Shaping a minibinder against an Actinoplanes YCII-related protein

An aspartate stands out from one helix of the target, ringed by arginines from the starting binder. The target is a YCII-related domain-containing protein from Actinoplanes, possibly a single domain of it, and the site also includes a loop proline, accessible backbone and a terminal phenylalanine. All structures and outcomes here are computed predictions, and no binding has been measured.

The target sequence: MKYLILARGPWDAHLATEMIDAGVHVAAEGLTGPDLAHGTLATPLVTGFYLIDCPTRSEALAWASRTPDTELRPVEDPGGHEF

The starting design, a helical minibinder of 94 residues: SEEEERLVRRYLRAKELLGYLKNGDGSAFDIHRNVINLAENFGPDGEYYVDLMYEAKENSKNEEELRERMIPALEKFLAFLKERFPDALAHVDQ

Computed backbone of the complex, before any changes:
């Protein structure tokens, strides 16, 4: 199952390394301040993201809980469950 | 060393995924992708085990069969890692 973790606190690049070692890493990047786009920006601002693929929701929650101020979103089309 | 710590984390993760397979935790398809990603972390040393995982899925008709075929393949992978990296992994299962 794929999950998006949105970080709104300090970006932890070492956590991405642990995700790689666990085989759950899909993508992870720290983000700088926004180049303002049109519209309303969510606050507090997103400071980075982790995209992971892991076997259980409980594990995804544990990964999201490793850093403060995170939001966990399951991916709408996780893929990989076809026979 | 940092390399040894990463090896230990990868080995322990493989054991954790084996536990999921044996206990019926998580989807076998999700575990399958995680094992492939984990084996790929070892480069050429992991290629045979990536192949074993693809064979397991190709030879399976359902999730139950896939789970059953992955267990012995992952056990071989764990044994291989102990043989390949004895200094780093000598005390991990003690």
């Amino acid at each position: 199952m794929k999950y998006l973790i949105l970080a709104r606190g300090p970006w932890d690049a070492h956590l991405a390394t642990e995700m790689i070692d666990a085989g759950v890493h899909v993508a992870a990047e720290g983000l700088t301040g926004p180049d303002l786009a049109h519209g309303t920006l969510a606050t507090p601002l997103v400071t980075g993201f982790y995209l992971i693929d892991c076997p259980t929701r409980s594990e995804a929650l544990a990964w999201a809980s490793r850093t403060p101020d995170t939001e966990l979103r399951p991916v709408e089309d996780p893929g990989g469950h076809e026979f | 060393s940092e390399e040894e710590e990463r090896l230990v984390r990868r080995y322990l993760r493989a054991k954790e995924l084996l536990g999921y397979l044996k206990n019926g935790d998580g989807s076998a398809f999700d575990i399958h992708r995680n094992v492939i990603n984990l084996a790929e972390n070892f480069g050429p040393d992991g290629e045979y085990y990536v192949d074993l995982m693809y064979e397991a899925k190709e030879n399976s008709k359902n999730e139950e069969e896939l789970r059953e075929r992955m267990i012995p393949a992952l056990e071989k992978f764990l044994a291989f890692l102990k043989e390949r990296f004895p200094d780093a992994l000598a005390h991990v299962d003690q």

Each step makes substitutions in the binder and is compared with the running best, initially the starting design.

What follows from changing Arg6 to His and Phe29 to Pro? In helix 1, Arg6 forms a salt bridge with the target's Asp21, while Phe29 in helix 2 rests against target His81 and Phe83. Predicted binding improves, and both substitutions are kept. His6 hydrogen-bonds to Asp21 and Pro29 retains Phe83. Elsewhere, binder Lys57 gains a salt bridge to target Glu82 and binder Arg9 reaches target Glu18. The interface may have settled more comfortably, but neither substitution can be credited alone.

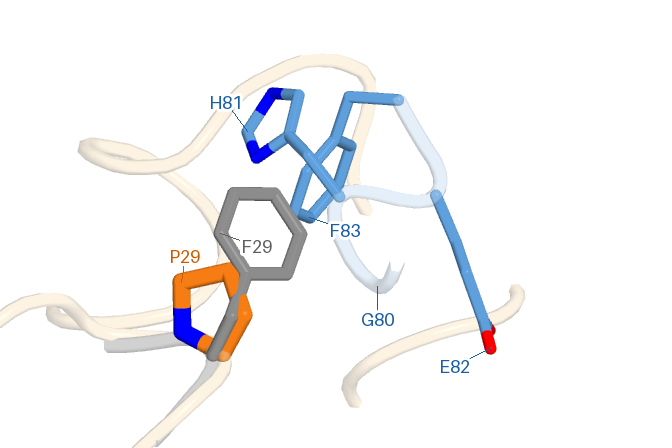
Phe29 to Pro, with the old side chain gray, the new one orange and target Gly80 through Phe83 blue. Throughout, dashed lines are the polar contacts of just the one model drawn; the text follows the consensus of the predictions, so the two can differ.

How does the design respond to His6 to Arg with Asn41 to Arg? His6 hydrogen-bonds to target Asp21, and Asn41 to the backbone of target Ile20. Computed binding goes down sharply, and the pair is dropped. The arginines touch the same partners without those hydrogen bonds, and Arg6 does not recover its salt bridge. A long, charged side chain may suit position 41 poorly, though the effects are not separated.

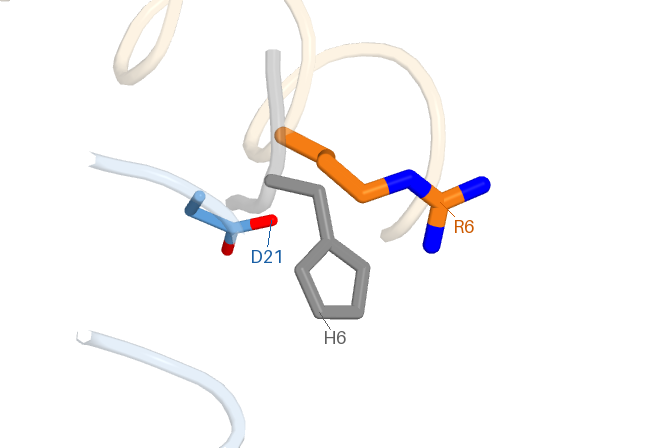
His6 to Arg beside target Asp21.

What about Arg9 to His with Lys57 to His? Arg9 lies against target Glu18 and pairs with Asp21, while Lys57 in helix 3 pairs with target Glu82. The calculation strongly disfavors this step, so it is discarded. The binder cannot be placed reliably, perhaps because histidine, shorter and mostly neutral, is a weak partner for these acids.

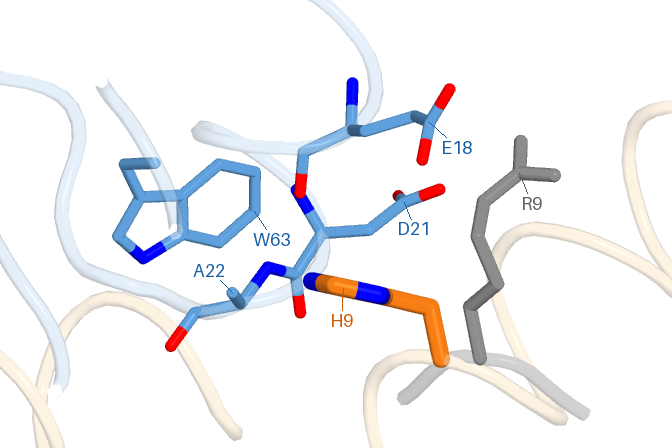
Arg9 to His, overlaid on the earlier pose, near target Glu18, Asp21, Ala22 and Trp63.

What does Tyr20 to Phe do? This helix 1 tyrosine leans on the target's Pro55 and hydrogen-bonds to its Glu59. Predicted binding is essentially unchanged, and Tyr20 stays. Phenylalanine keeps the proline contact without the hydrogen bond, suggesting that the hydroxyl adds little.

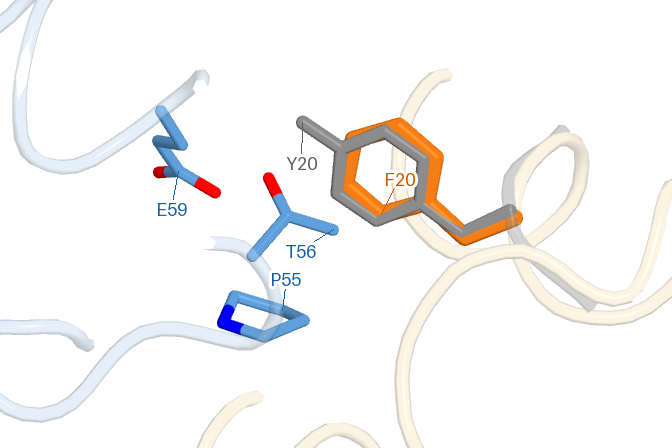
Tyr20 to Phe with target Pro55, Thr56 and Glu59.

How do Pro29 to Asn and Leu38 to Ile fare together? Both lie in helix 2, where Pro29 contacts target Phe83 and Leu38 only grazes target Asp21 and Gly23. The pair is expected to enhance affinity and joins the running best. Asn29 touches target Glu82 as well as Phe83, Ile38 sits against target Ala22, and binder Asn34 gains a hydrogen bond to the Gly23 backbone. Isoleucine's branch near the main chain may fit the small alanine better, although either substitution could be responsible.

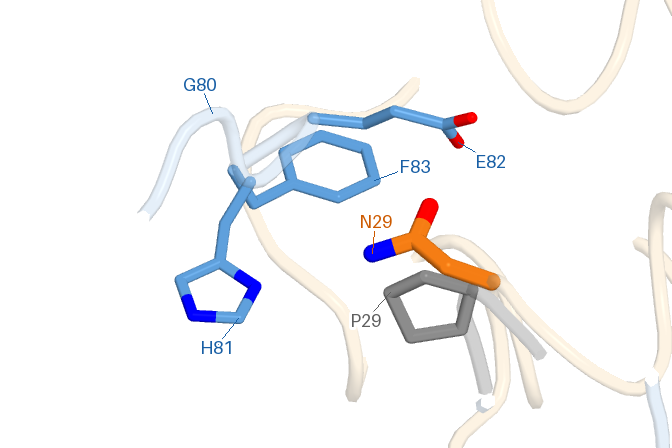
Pro29 to Asn alongside target Gly80 through Phe83.

What is the effect of Arg9 to Tyr with Tyr20 to Glu? Arg9 engages target Glu18 and Asp21, and Tyr20 engages target Pro55 and Glu59. The variant comes out far behind in the prediction and is set aside. No dependable arrangement emerges. Removing a positive charge and adding a negative one probably works against this acidic surface, and the ring over Pro55 is gone too.

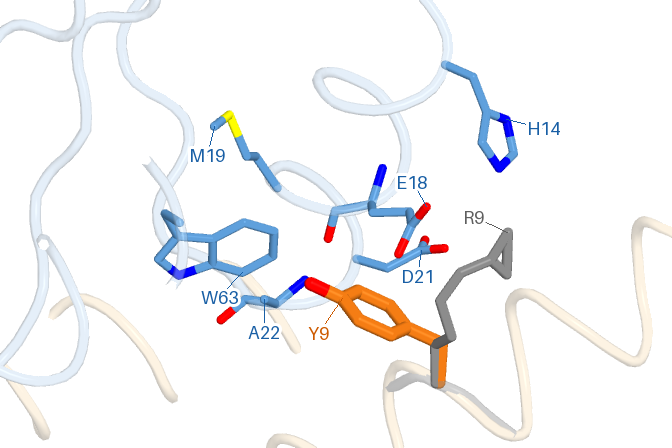
Arg9 to Tyr, overlaid on the earlier pose, among target residues including Glu18, Asp21 and Trp63.

Where do Leu17 to Ala and Ile31 to Thr lead? Leu17 in helix 1 brushes the target's Pro55, and Ile31 in helix 2 presses against it. Predicted binding is reduced, so neither is kept. Ala17 has no consistent target contact and Thr31 hardly reaches the proline, which points to a loss of nonpolar cover around its ring.

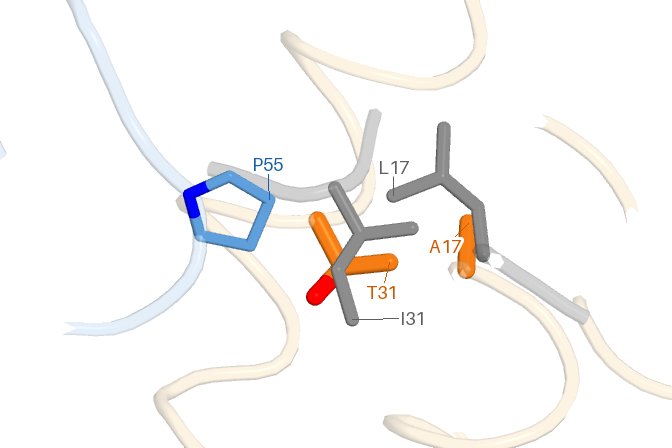
Ile31 to Thr and Leu17 to Ala around target Pro55.

What happens with Asn37 to Glu and Asn41 to Glu? These helix 2 asparagines hydrogen-bond to the target backbone at Gly23 and Ile20, respectively. The step is expected to reduce affinity greatly and is not retained. The binder's position becomes uncertain. A plausible reason is that glutamate cannot donate hydrogen bonds to backbone carbonyls and brings negative charge near target Asp21.

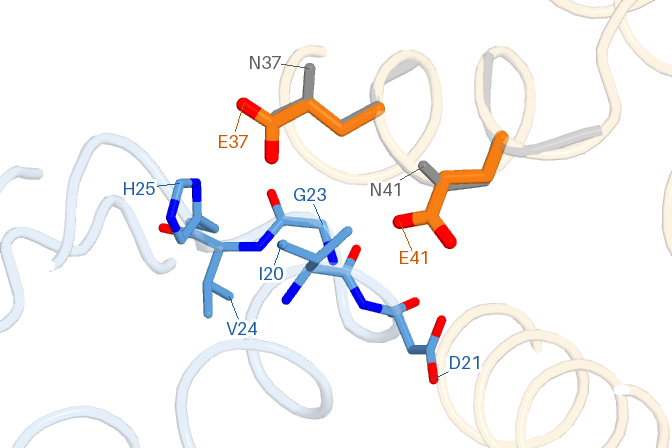
Asn37 to Glu and Asn41 to Glu, overlaid on the earlier pose, near target Ile20, Asp21 and Gly23 through His25.

How does Asn62 to Ser compare? This loop residue makes only glancing contact with target Phe83. Computed binding stays about level, and Asn62 remains. Serine is just as marginal, as might be expected at the edge of an interface.

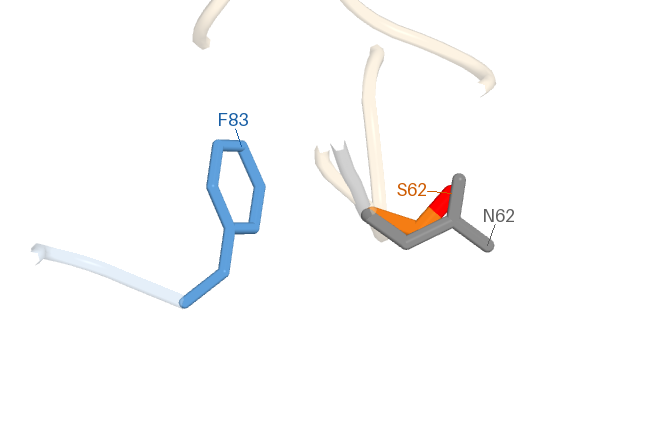
Asn62 to Ser near target Phe83.

What comes of Ser27 to Asp? Ser27 sits in a loop and just reaches target Pro55. The calculation shows no clear preference, so serine stays. Asp27 makes a backbone-to-backbone hydrogen bond with Pro55, which requires no particular side chain and brings no evident benefit here.

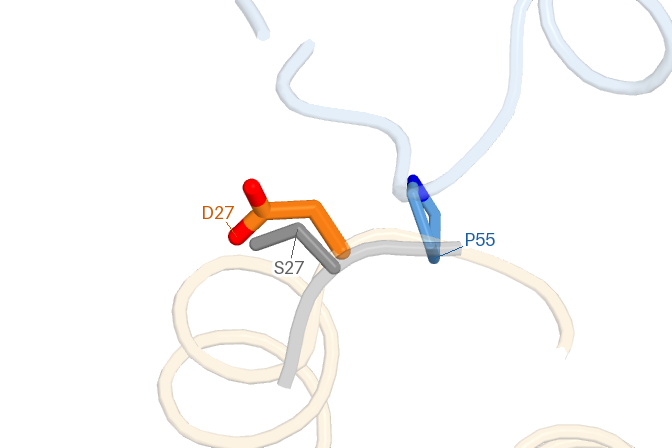
Ser27 to Asp next to target Pro55.

What if Tyr20 to Glu is combined with Ile38 to Pro? Tyr20 contacts target Pro55 and Glu59, and Ile38 contacts target Ala22. Predicted binding falls steeply, and both substitutions are discarded. There is no trustworthy complex to inspect, but proline may distort helix 2, and glutamate may be repelled by Glu59.

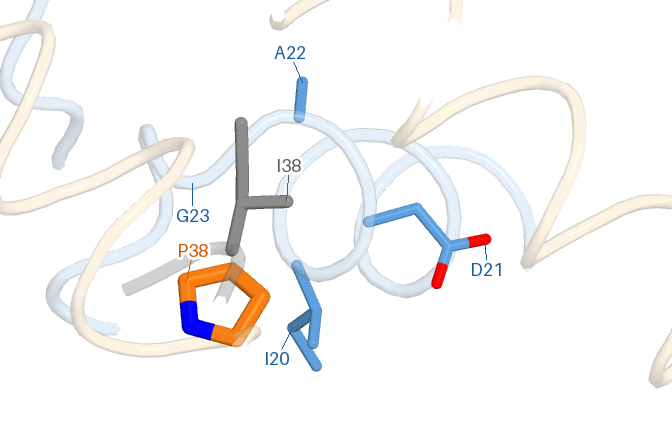
Ile38 to Pro, overlaid on the earlier pose, facing target Ile20 through Gly23.

How do Asn41 to Gln and Glu63 to Gln turn out? Asn41 bonds to the backbone of target Ile20, while Glu63 in helix 4 rests on target Phe83. The prediction is roughly a tie, leaving the running best in place. Both glutamines preserve those contacts, so a longer neutral amide seems acceptable at position 41. Small gains and losses elsewhere may cancel.

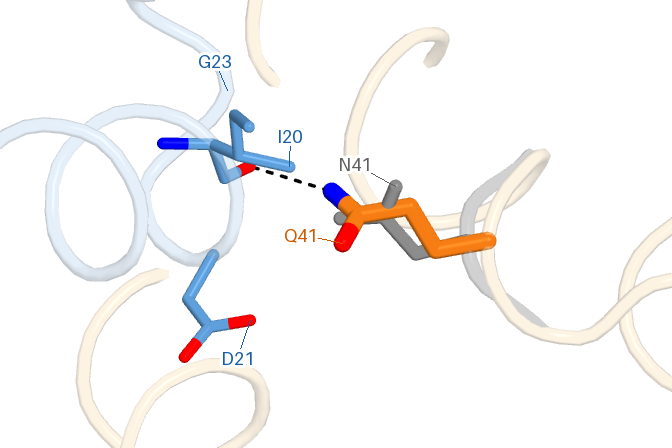
Asn41 to Gln with target Ile20, Asp21 and Gly23.

What does Arg13 to Met bring? From helix 1, Arg13 lies against target Ala22, hydrogen-bonds to its backbone and forms a salt bridge with target Glu59. Computed binding goes far down, and Arg13 is retained. Methionine still touches Ala22 but makes neither polar interaction, and binder Arg33 loses a salt bridge to target Glu82. Since this is a lone substitution, it suggests that arginine's charged, hydrogen-bonding tip is what matters.

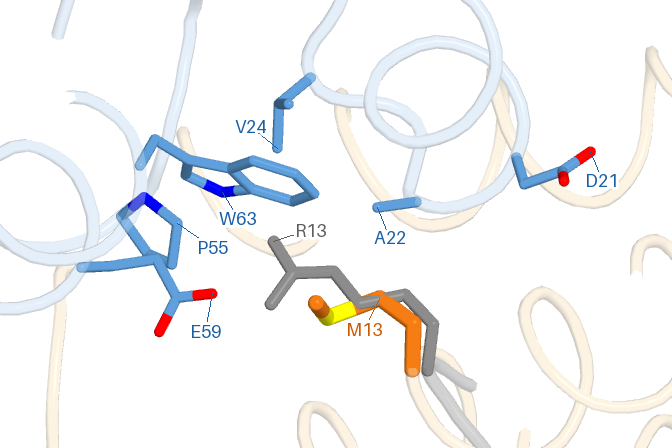
Arg13 to Met among target residues including Ala22, Pro55 and Glu59.

What results from Asp30 to Ser? Asp30 in helix 2 bonds to the backbone of target Met1, touches Pro55 and lies near the target's similarly charged Asp53. The variant comes out ahead in the prediction and becomes the running best. Ser30 keeps the Met1 and Pro55 contacts and adds hydrogen bonds to Asp53 and the backbone of target Cys54. Replacing repulsion with a small hydrogen-bond donor likely explains the gain, even though binder Arg33 loses its salt bridges to Asp53 and Glu82.

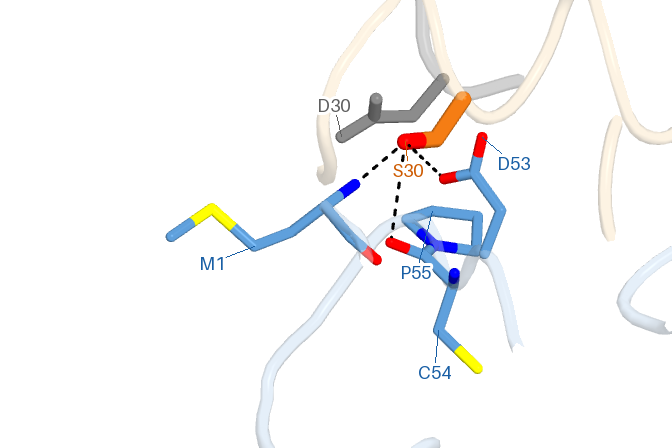
Asp30 to Ser with target Met1, Asp53, Cys54 and Pro55.

How does Leu66 to Phe fare? Leu66 in helix 4 sits against target Phe83. Expected affinity is about the same, so leucine stays. The new ring keeps that contact, suggesting that either nonpolar side chain serves. Binder Asn41 loses its hydrogen bond to target Ile20 at no apparent net cost.

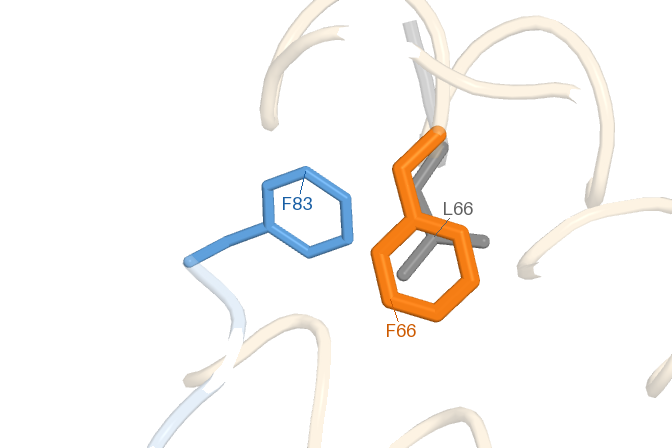
Leu66 to Phe beside target Phe83.

What follows from Arg13 to Val with Gly26 to Met? Arg13 links target Ala22 and Glu59, while Gly26, in a loop, skims target Pro55 and Thr56. The pair is heavily disfavored by the calculation and is dropped. The binder finds no reliable placement. Valine, like methionine at position 13, lacks arginine's polar tip, which could be reason enough, though replacing the flexible glycine may contribute.

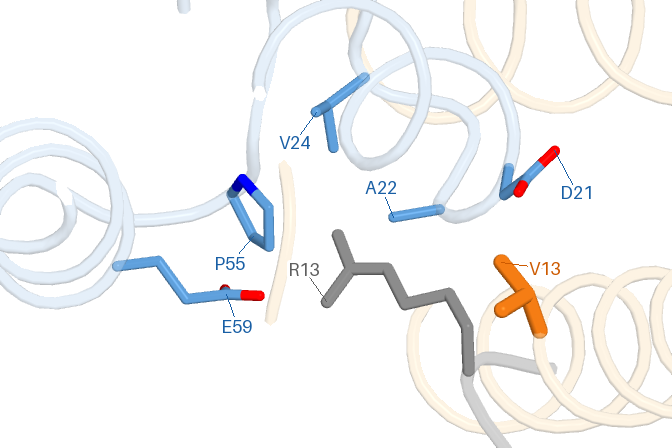
Arg13 to Val, overlaid on the earlier pose, near target residues including Ala22, Pro55 and Glu59.

The best design overall carries Arg6 to His, Phe29 to Asn, Asp30 to Ser and Leu38 to Ile. Its predicted binding is far better than that of the start, and its interface is modelled with confidence.

Its sequence: SEEEEHLVRRYLRAKELLGYLKNGDGSANSIHRNVINIAENFGPDGEYYVDLMYEAKENSKNEEELRERMIPALEKFLAFLKERFPDALAHVDQ

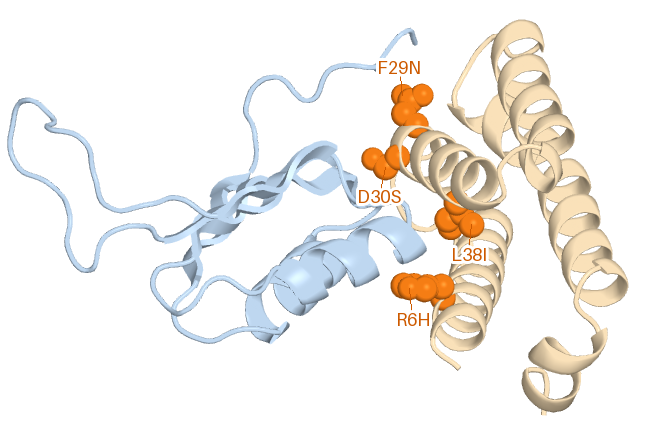
The final complex, with the target pale blue, the binder pale orange and the side chains that differ from the start as orange spheres.

The predictions favor a binder that meets the target's Asp21 and Glu59 with positive charge from helix 1. The evidence is clearest for Arg13. Arg9 appears important but is only replaced alongside other residues, and Arg10 and His6 complete the contacts with Asp21. Around target Pro55, the favored designs supply nonpolar cover from Ile31 and an aromatic ring at position 20. Along helix 2, they place a small neutral donor at position 30, isoleucine at 38 against target Ala22, and neutral amides at 34, 37 and 41 facing the target backbone.

Binder positions 62, 63 and 66, near target Phe83, tolerate the substitutions tried. The calculations disfavor variants that remove Arg9 or Arg13, shrink the side chains around Pro55, put glutamate at 20 or charged residues at 37 and 41, or place proline at 38, although most of these warnings rest on paired substitutions.